Nanobody variants against the bacterial UPF0102 protein A2133_11695

A tryptophan on a helix is the most distinctive residue of this site on the bacterial UPF0102 protein A2133_11695. Leucines, alanines and arginines share the helix, and loops and strand residues lie alongside. The binder is a 117-residue nanobody. All structures and binding outcomes here are computed by a predictive model, not measured.

Target sequence: MNPPVDRTARGRTGEQIAASFLSERGYRVLARNQRTPLGELDLVCRESAQVVIVEVKARCNEAYGTALEAIGPRKAGRLRAAALWWLADQGLLPCAIRFDAVVVDLDGYGLPRSLHHVRDVL

Starting nanobody: EVQLVESGGGLVQPGRSLTLSCAASGSIDNSILFGWYRQAPGKQRELVAAIQDDDTGYADSVKGRFTISRDNAKNSIYLQMNSLRPEDTALYYCARFPADGRAIVYWGQGTQVTVSS

Here is the predicted structure of the unmutated complex.
Amino acid sequence: MNPPVDRTARGRTGEQIAASFLSERGYRVLARNQRTPLGELDLVCRESAQVVIVEVKARCNEAYGTALEAIGPRKAGRLRAAALWWLADQGLLPCAIRFDAVVVDLDGYGLPRSLHHVRDVL
Amino acid sequence: EVQLVESGGGLVQPGRSLTLSCAASGSIDNSILFGWYRQAPGKQRELVAAIQDDDTGYADSVKGRFTISRDNAKNSIYLQMNSLRPEDTALYYCARFPADGRAIVYWGQGTQVTVSS
């Protein structure tokens, strides 16, 4: 029998940690793990009047140097398109949109060692 | 200010093809996100296909059968629909998305596609 809980989903664990972190800092999480024909949105949040799309990257230690690797032009374009599609579908446009990143470093047990929130990465 | 006019709909038999066209007022370029939506009676409107720059996206129900394209010189966006099925029957709309979310989405009035024996 395979394990009853998917403990290999490092990304989902990182997203839960990121969502809790942002909620404690005054963000309201509107949606998680949203699939669109143009791509996926990890977290959709609101900070005050601004919608904030948050890309979450979860990783295990030792590869600490490139956590802030720039999002390439193709991924940036897809992220903007997915956000616009989703917001239009939800009836939330017009609104101001910002794109952030959260990098969550996890230990071997899936617990957070560090979290780095970078605002306005696009 | 932005006007979108769809055309090319009609009644066709299952398995046949149609090409929808969307004529946009004013100049268009690759950076503008356009989409095709459809709405069947009694159902919610759904995104069918979208295009921005070289990237395209499709709803799972139409992948492999529909192709979105753009011709900036003709200010037009197209939807090639192959292997049509009765479930594709809907009013099809062209949509232009704003660059940064601050403006509204512009919609056309729609063109009817009916797939029936």

Numbering is sequential along each chain, with no antibody scheme applied. At the start, the tryptophan, target W85, meets binder framework residue L47 and CDR3 residue F97. Binder L33 in CDR1 rests against target L38, A81 and L84, while binder D55 in CDR2 forms a salt bridge with target R78.

1. The binder is modified through Q52Y/F97L, and its predicted affinity for the target rises. In CDR2, Q52 only grazes target G77 and A81, whereas the tyrosine lies against both. Such small helix residues plausibly leave room for a ring. In CDR3, F97 packs against target L84 and W85, but the leucine just brushes L84, and binder A50 now meets W85. Neither edit can be credited alone, and both enter the working design.

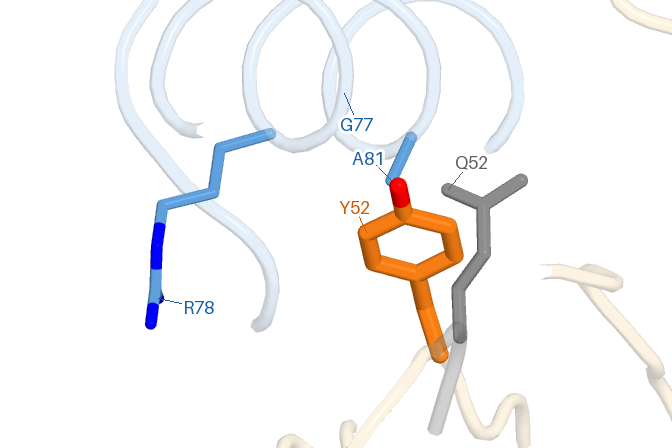
Q52Y beside target G77, R78 and A81, with the old side chain gray, the new one orange and target residues blue. Here and below, any dashes link polar atoms that lie close in one sampled model; a bond that most other predictions lack is treated as absent in the text.

2. The G57Y variant loses a great deal of predicted affinity. Binder G57 in CDR2 lies in light contact with target P37, L38 and W85, and with tyrosine there the model cannot place the binder reliably. There is probably too little space for a large ring. The glycine stays.

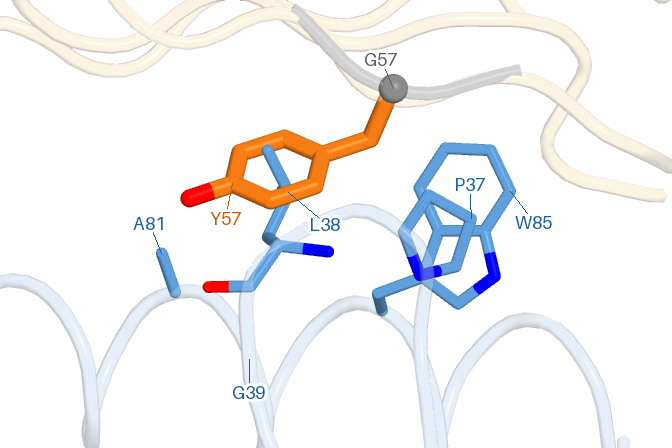
G57Y, laid onto the earlier design's pose, with target P37, L38, G39, A81 and W85.

3. Under A50L, the computed affinity moves downward. Binder A50 in CDR2 sets its methyl group against target W85, while the leucine variant has no dependable pose. A longer side chain may crowd the tryptophan, and the working design keeps alanine.

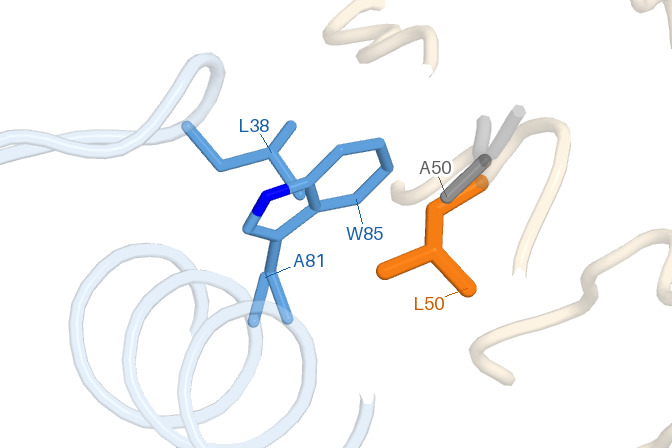
A50L with target L38, A81 and W85.

4. Incorporating I104L is not expected to alter affinity much. Binder I104 in CDR3 makes no steady target contact in this design, and leucine only skims target P94. Exchanging similar hydrophobic groups at the rim appears to matter little, so I104 remains.

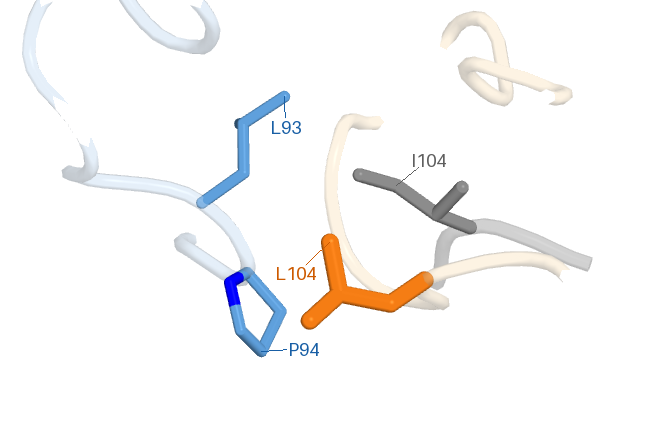
I104L near target L93 and P94.

5. The L97N/G101P variant shows reduced binding in the model. Both edits lie in CDR3, where N97 sits closer against target L84 than the leucine does. Binder G101 makes a backbone hydrogen bond with target C95, which proline exchanges for glancing contacts with target R80, I97 and L122. Proline has no backbone NH to donate, and asparagine is a polar partner for a leucine, so either edit could be responsible. Neither is kept.

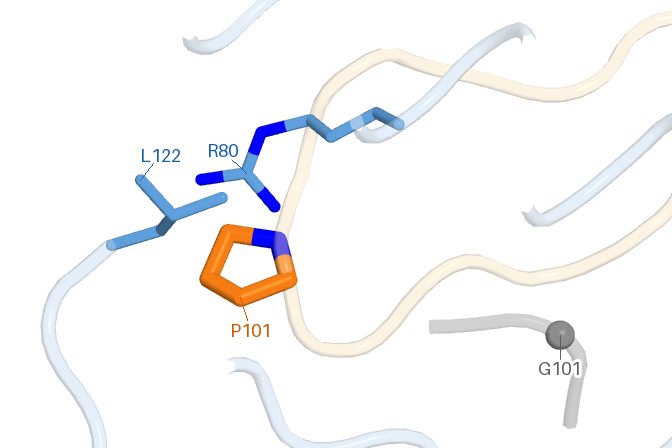
G101P with target R80 and L122, the old binder laid onto the new pose.

6. With the binder modified through Y52K/A99G, predicted affinity falls steeply. In the working design, Y52 covers target G77 and A81, and A99 in CDR3 lightly touches target R80 and L84. The variant cannot be placed with confidence. Losing the ring and making CDR3 more flexible are both possible causes, and both edits are dropped.

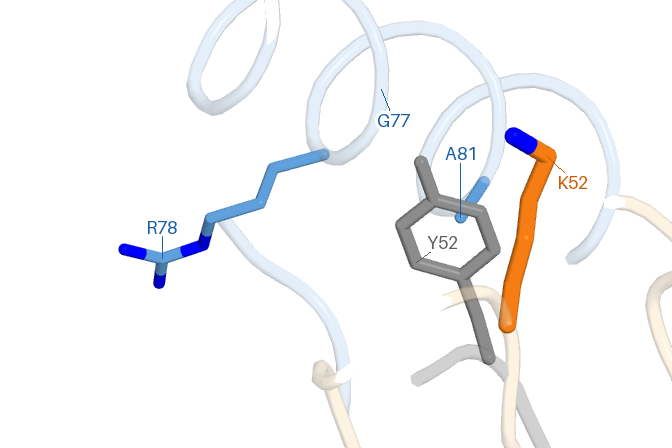
Y52K with target G77, R78 and A81.

7. The A50W/Y52Q variant loses much of its computed affinity. The edits replace the alanine beside target W85 and the tyrosine over target G77 and A81, and no trustworthy pose results. Crowding at binder position 50 would agree with trial 3, although the return to Q52 may contribute. The working design is unchanged.

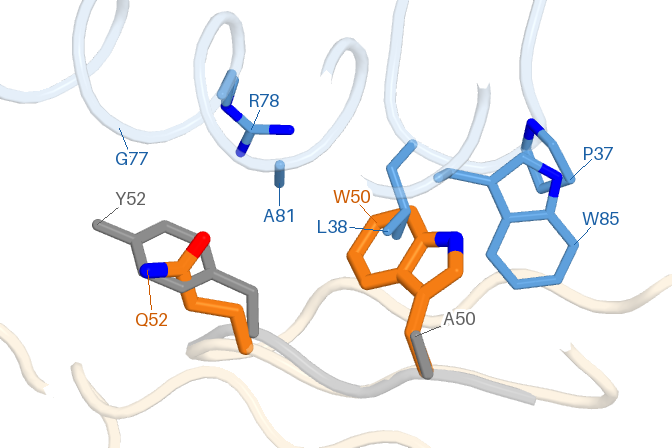
A50W/Y52Q, laid onto the earlier design's pose, with target P37, L38, G77, R78, A81 and W85.

8. Under R102I, modelled affinity moves upward. Binder R102 in CDR3 leans on target A96, while isoleucine makes only light contact with target C95, A96 and I97. The added contacts lie elsewhere: binder A103 forms a backbone hydrogen bond with target C95, and binder L97 and V105 settle against target L84 and L93, respectively. A β-branched residue favors an extended backbone, which may help CDR3 pair with the target strand. R102I is carried forward.

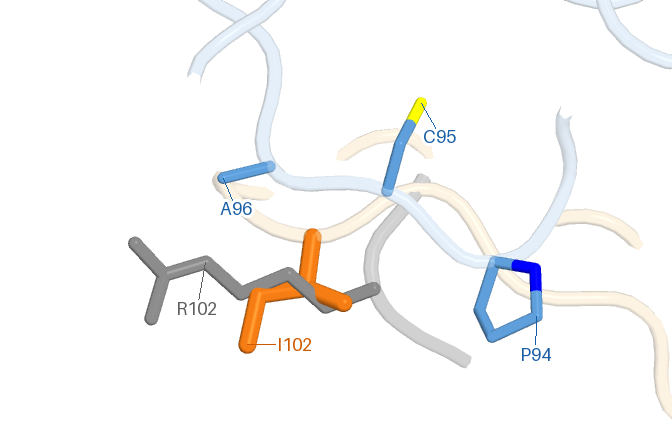
R102I beside target P94, C95 and A96.

9. Incorporating D55S/G101L is predicted to reduce affinity. Serine gives up the salt bridge from binder D55 to target R78 and merely grazes target L38. Binder G101, whose backbone now bonds to that of target I97, becomes a leucine with no lasting contact. Binder D53 gains a salt bridge to target R74 and binder A103 meets target I97, but these apparently do not compensate. The loss cannot be assigned to one edit, and neither is kept.

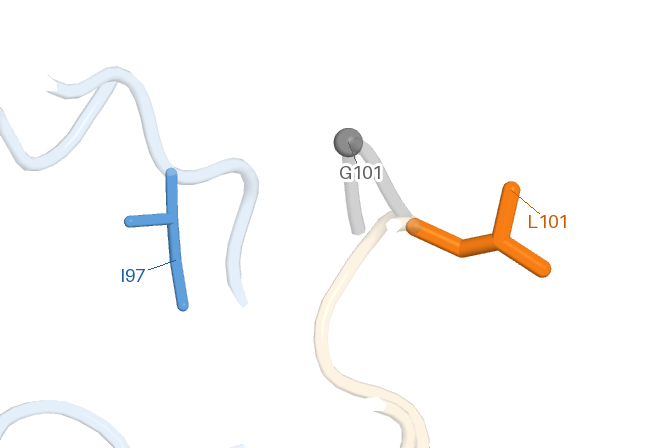
G101L with target I97.

10. The A50I/V105F variant shows greatly reduced binding in the prediction. Binder I50 keeps contact with target W85 and adds L38 and A81, while F105 in CDR3 rests on target L93 as valine does. Binder A59 and A103 gain contacts with target W85 and I97, respectively, but binder Y52 leaves target A81. The added contacts do not explain the drop, though bulk at binder position 50 is again a suspect. Both edits are set aside.

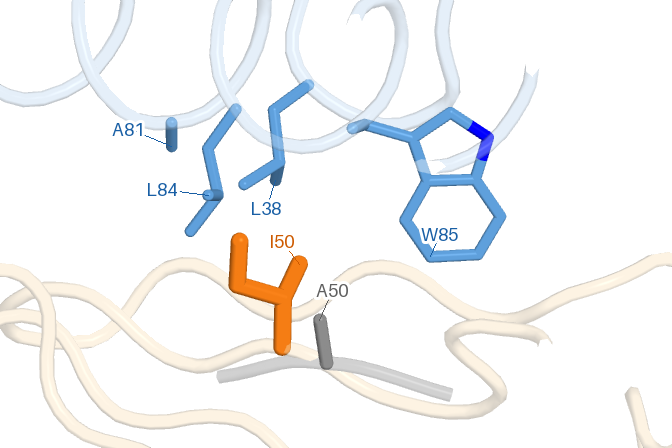
A50I among target L38, A81, L84 and W85.

11. The binder is modified through L33Y, and its computed affinity falls sharply. Binder L33 in CDR1 fits against target A81 and L84, whereas the tyrosine variant finds no reliable placement. This nonpolar patch probably cannot accommodate a longer, rigid ring with a hydroxyl at its tip. The leucine stays.

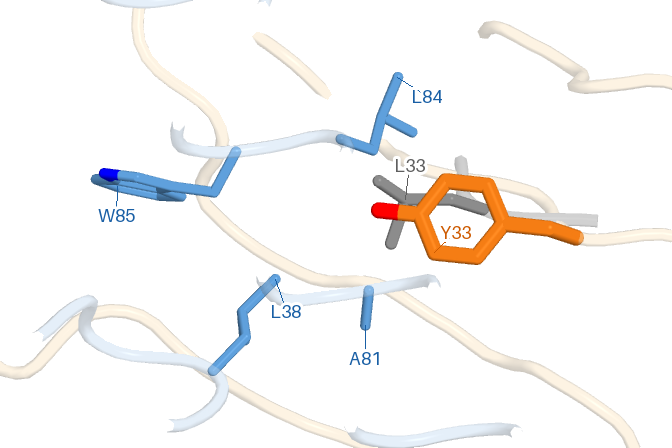
L33Y with target L38, A81, L84 and W85.

12. The P98V variant gains a great deal of predicted affinity. Proline and valine at this CDR3 position both just brush target L84, so the local contact does not explain it. Elsewhere, binder L47 reaches target A88, binder Y52 reaches target R78, and binder D53 forms a salt bridge with target R74. Releasing proline's backbone constraint may let the whole nanobody seat better along the helix. P98V joins the working design.

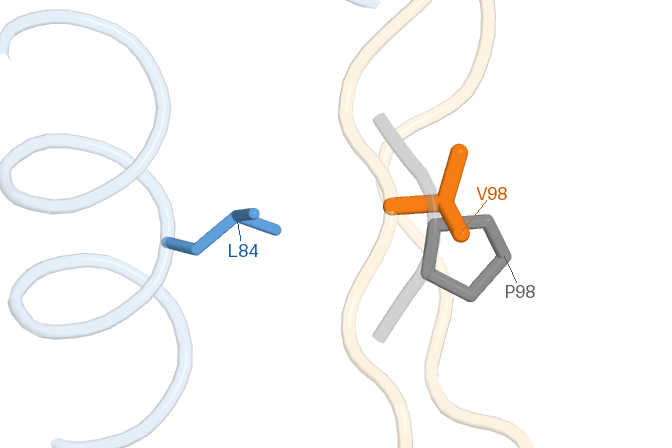
P98V beside target L84.

13. Under Y52R, modelled affinity hardly moves. Binder Y52 spans target G77, R78 and A81, while arginine lies against G77 and hydrogen-bonds to its backbone. The salt bridge from binder D53 to target R74 disappears. The new hydrogen bond may offset the losses, and the working design retains tyrosine.

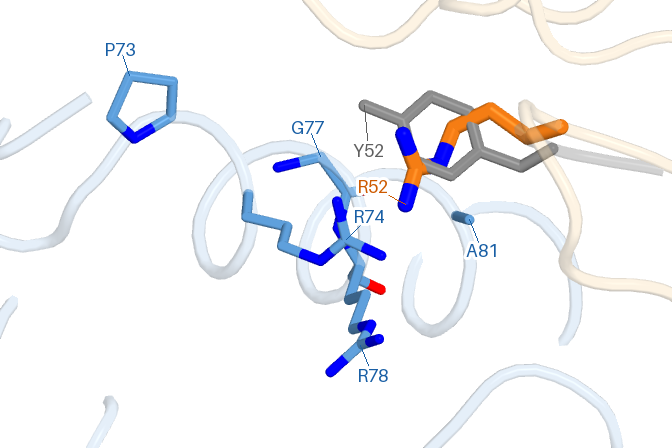
Y52R with target P73, R74, G77, R78 and A81.

14. Incorporating I104T leaves expected affinity about the same. Binder I104 by now rests on target P94, and threonine only skims target L84, L93 and P94. Binder D53 loses its bridge to target R74, and binder A99 its contact with target I97. As in trial 4, this position seems tolerant. The edit is not adopted.

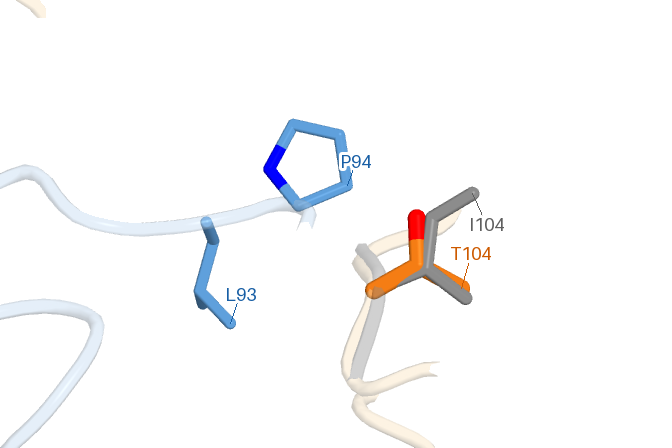
I104T near target L93 and P94.

15. The D55E variant shows essentially unchanged binding in the model. Glutamate keeps the negative charge but lacks the aspartate's salt bridge to target R78, and it touches target L38 only lightly. That bridge may be worth little, as is common for charge pairs exposed to water. Binder D55 stays.

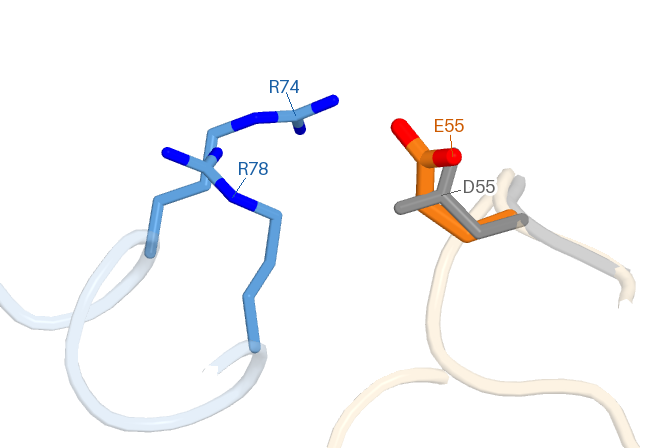
D55E with target R74 and R78.

16. With the binder modified through L97V, predicted affinity falls a long way. Both side chains pack against target L84, but contacts go elsewhere: binder Y52 with target R78, binder D53 with target R74, and binder A99 with target I97. Each is also lost in some neutral variant, so none explains the drop alone. The shorter, β-branched valine may shift how CDR3 sits on the helix. Leucine is retained.

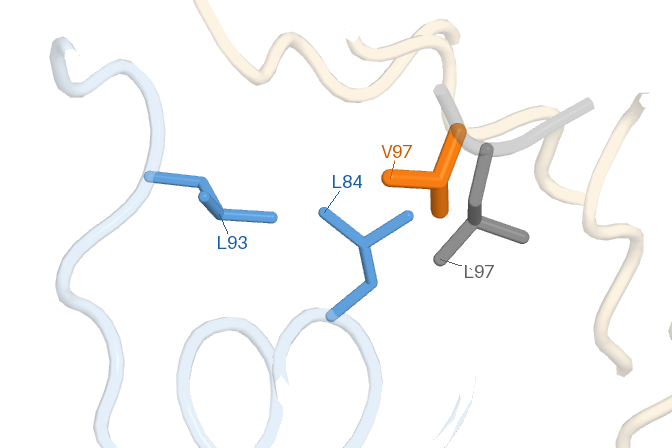
L97V with target L84 and L93.

17. The A99W variant loses computed affinity by a wide margin. Binder A99 nestles among target R80, L84, I97 and F99, with a backbone hydrogen bond to R80. Tryptophan still meets target R80, I97 and F99 but loses L84 and the hydrogen bond, and binder Y52 comes off target R78. The recess between helix and strand appears too small for an indole, and alanine stays.

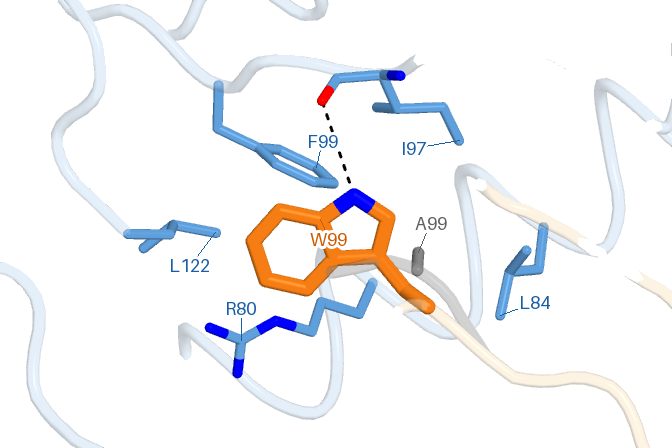
A99W among target R80, L84, I97, F99 and L122.

18. Under A99Y, predicted affinity moves steeply downward. Like tryptophan, tyrosine touches target R80, I97 and F99 while giving up the hydrogen bond and the contact with target L84. Binder Y52 again parts from target R78. Two aromatic residues giving the same pattern suggest a size limit, and the edit is dropped.

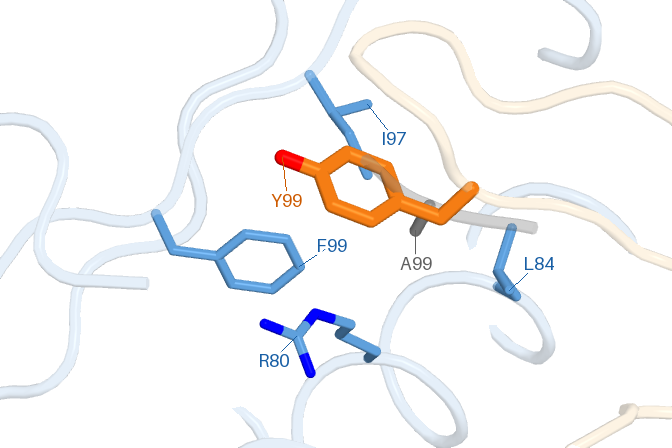
A99Y among target R80, L84, I97 and F99.

19. Incorporating Y52E is not predicted to alter affinity appreciably. Glutamate keeps the tyrosine's packing against target G77 and A81 but not R78, and binder D53 loses its bridge to target R74. An acid near these arginines may make up for the smaller contact surface, though arginine is also tolerated here, so charge seems secondary. Tyrosine remains.

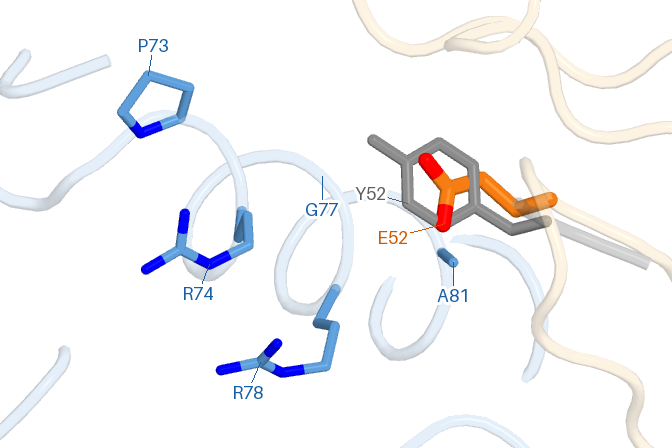
Y52E with target P73, R74, G77, R78 and A81.

The best design overall comes from trial 12 and carries Q52Y/F97L/P98V/R102I. Its predicted binding is far better than that of the start, and its interface is modelled with confidence.

Final nanobody: EVQLVESGGGLVQPGRSLTLSCAASGSIDNSILFGWYRQAPGKQRELVAAIYDDDTGYADSVKGRFTISRDNAKNSIYLQMNSLRPEDTALYYCARLVADGIAIVYWGQGTQVTVSS

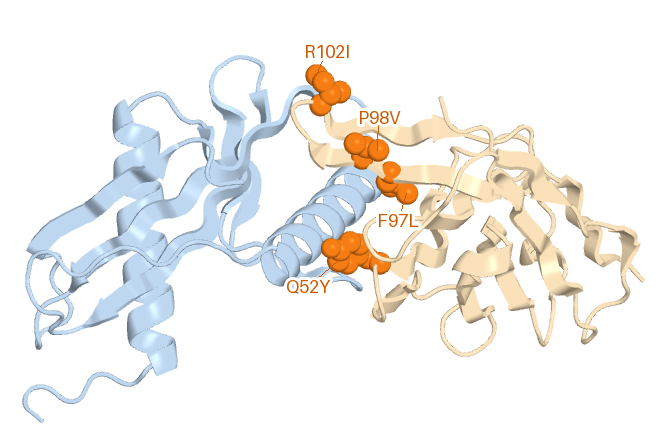
The whole final complex, with the target pale blue, the binder pale orange and side chains that differ from the start as orange spheres.

Against this target, the predictions favor a closely fitted nonpolar surface over helix residues A81, L84 and W85. Binder L33, L47, A50 and L97 supply it, and binder A99 fills the recess between helix and strand. Size matters throughout: leucine is preferred to tyrosine at binder position 33 and to valine at 97, and alanine is preferred to the larger residues tried at 50 and 99. Glycine is likewise favored over tyrosine at 57.

They also favor a CDR3 that pairs with the target strand, with binder G101 and A103 bonding through their backbones to target I97 and C95, respectively. Valine in place of proline at binder position 98 and isoleucine in place of arginine at 102 each improve predicted binding, probably through loop shape. Glycine is the safer choice at 101, although its replacements are tested only alongside other edits.

The rim allows more freedom. Binder position 52 accepts tyrosine, arginine or glutamate, position 104 accepts isoleucine, leucine or threonine, and either salt bridge to target R74 or R78 can go with little predicted cost. What the predictions disfavor is added bulk in the tight spaces against the helix, even when the larger side chain still makes contact.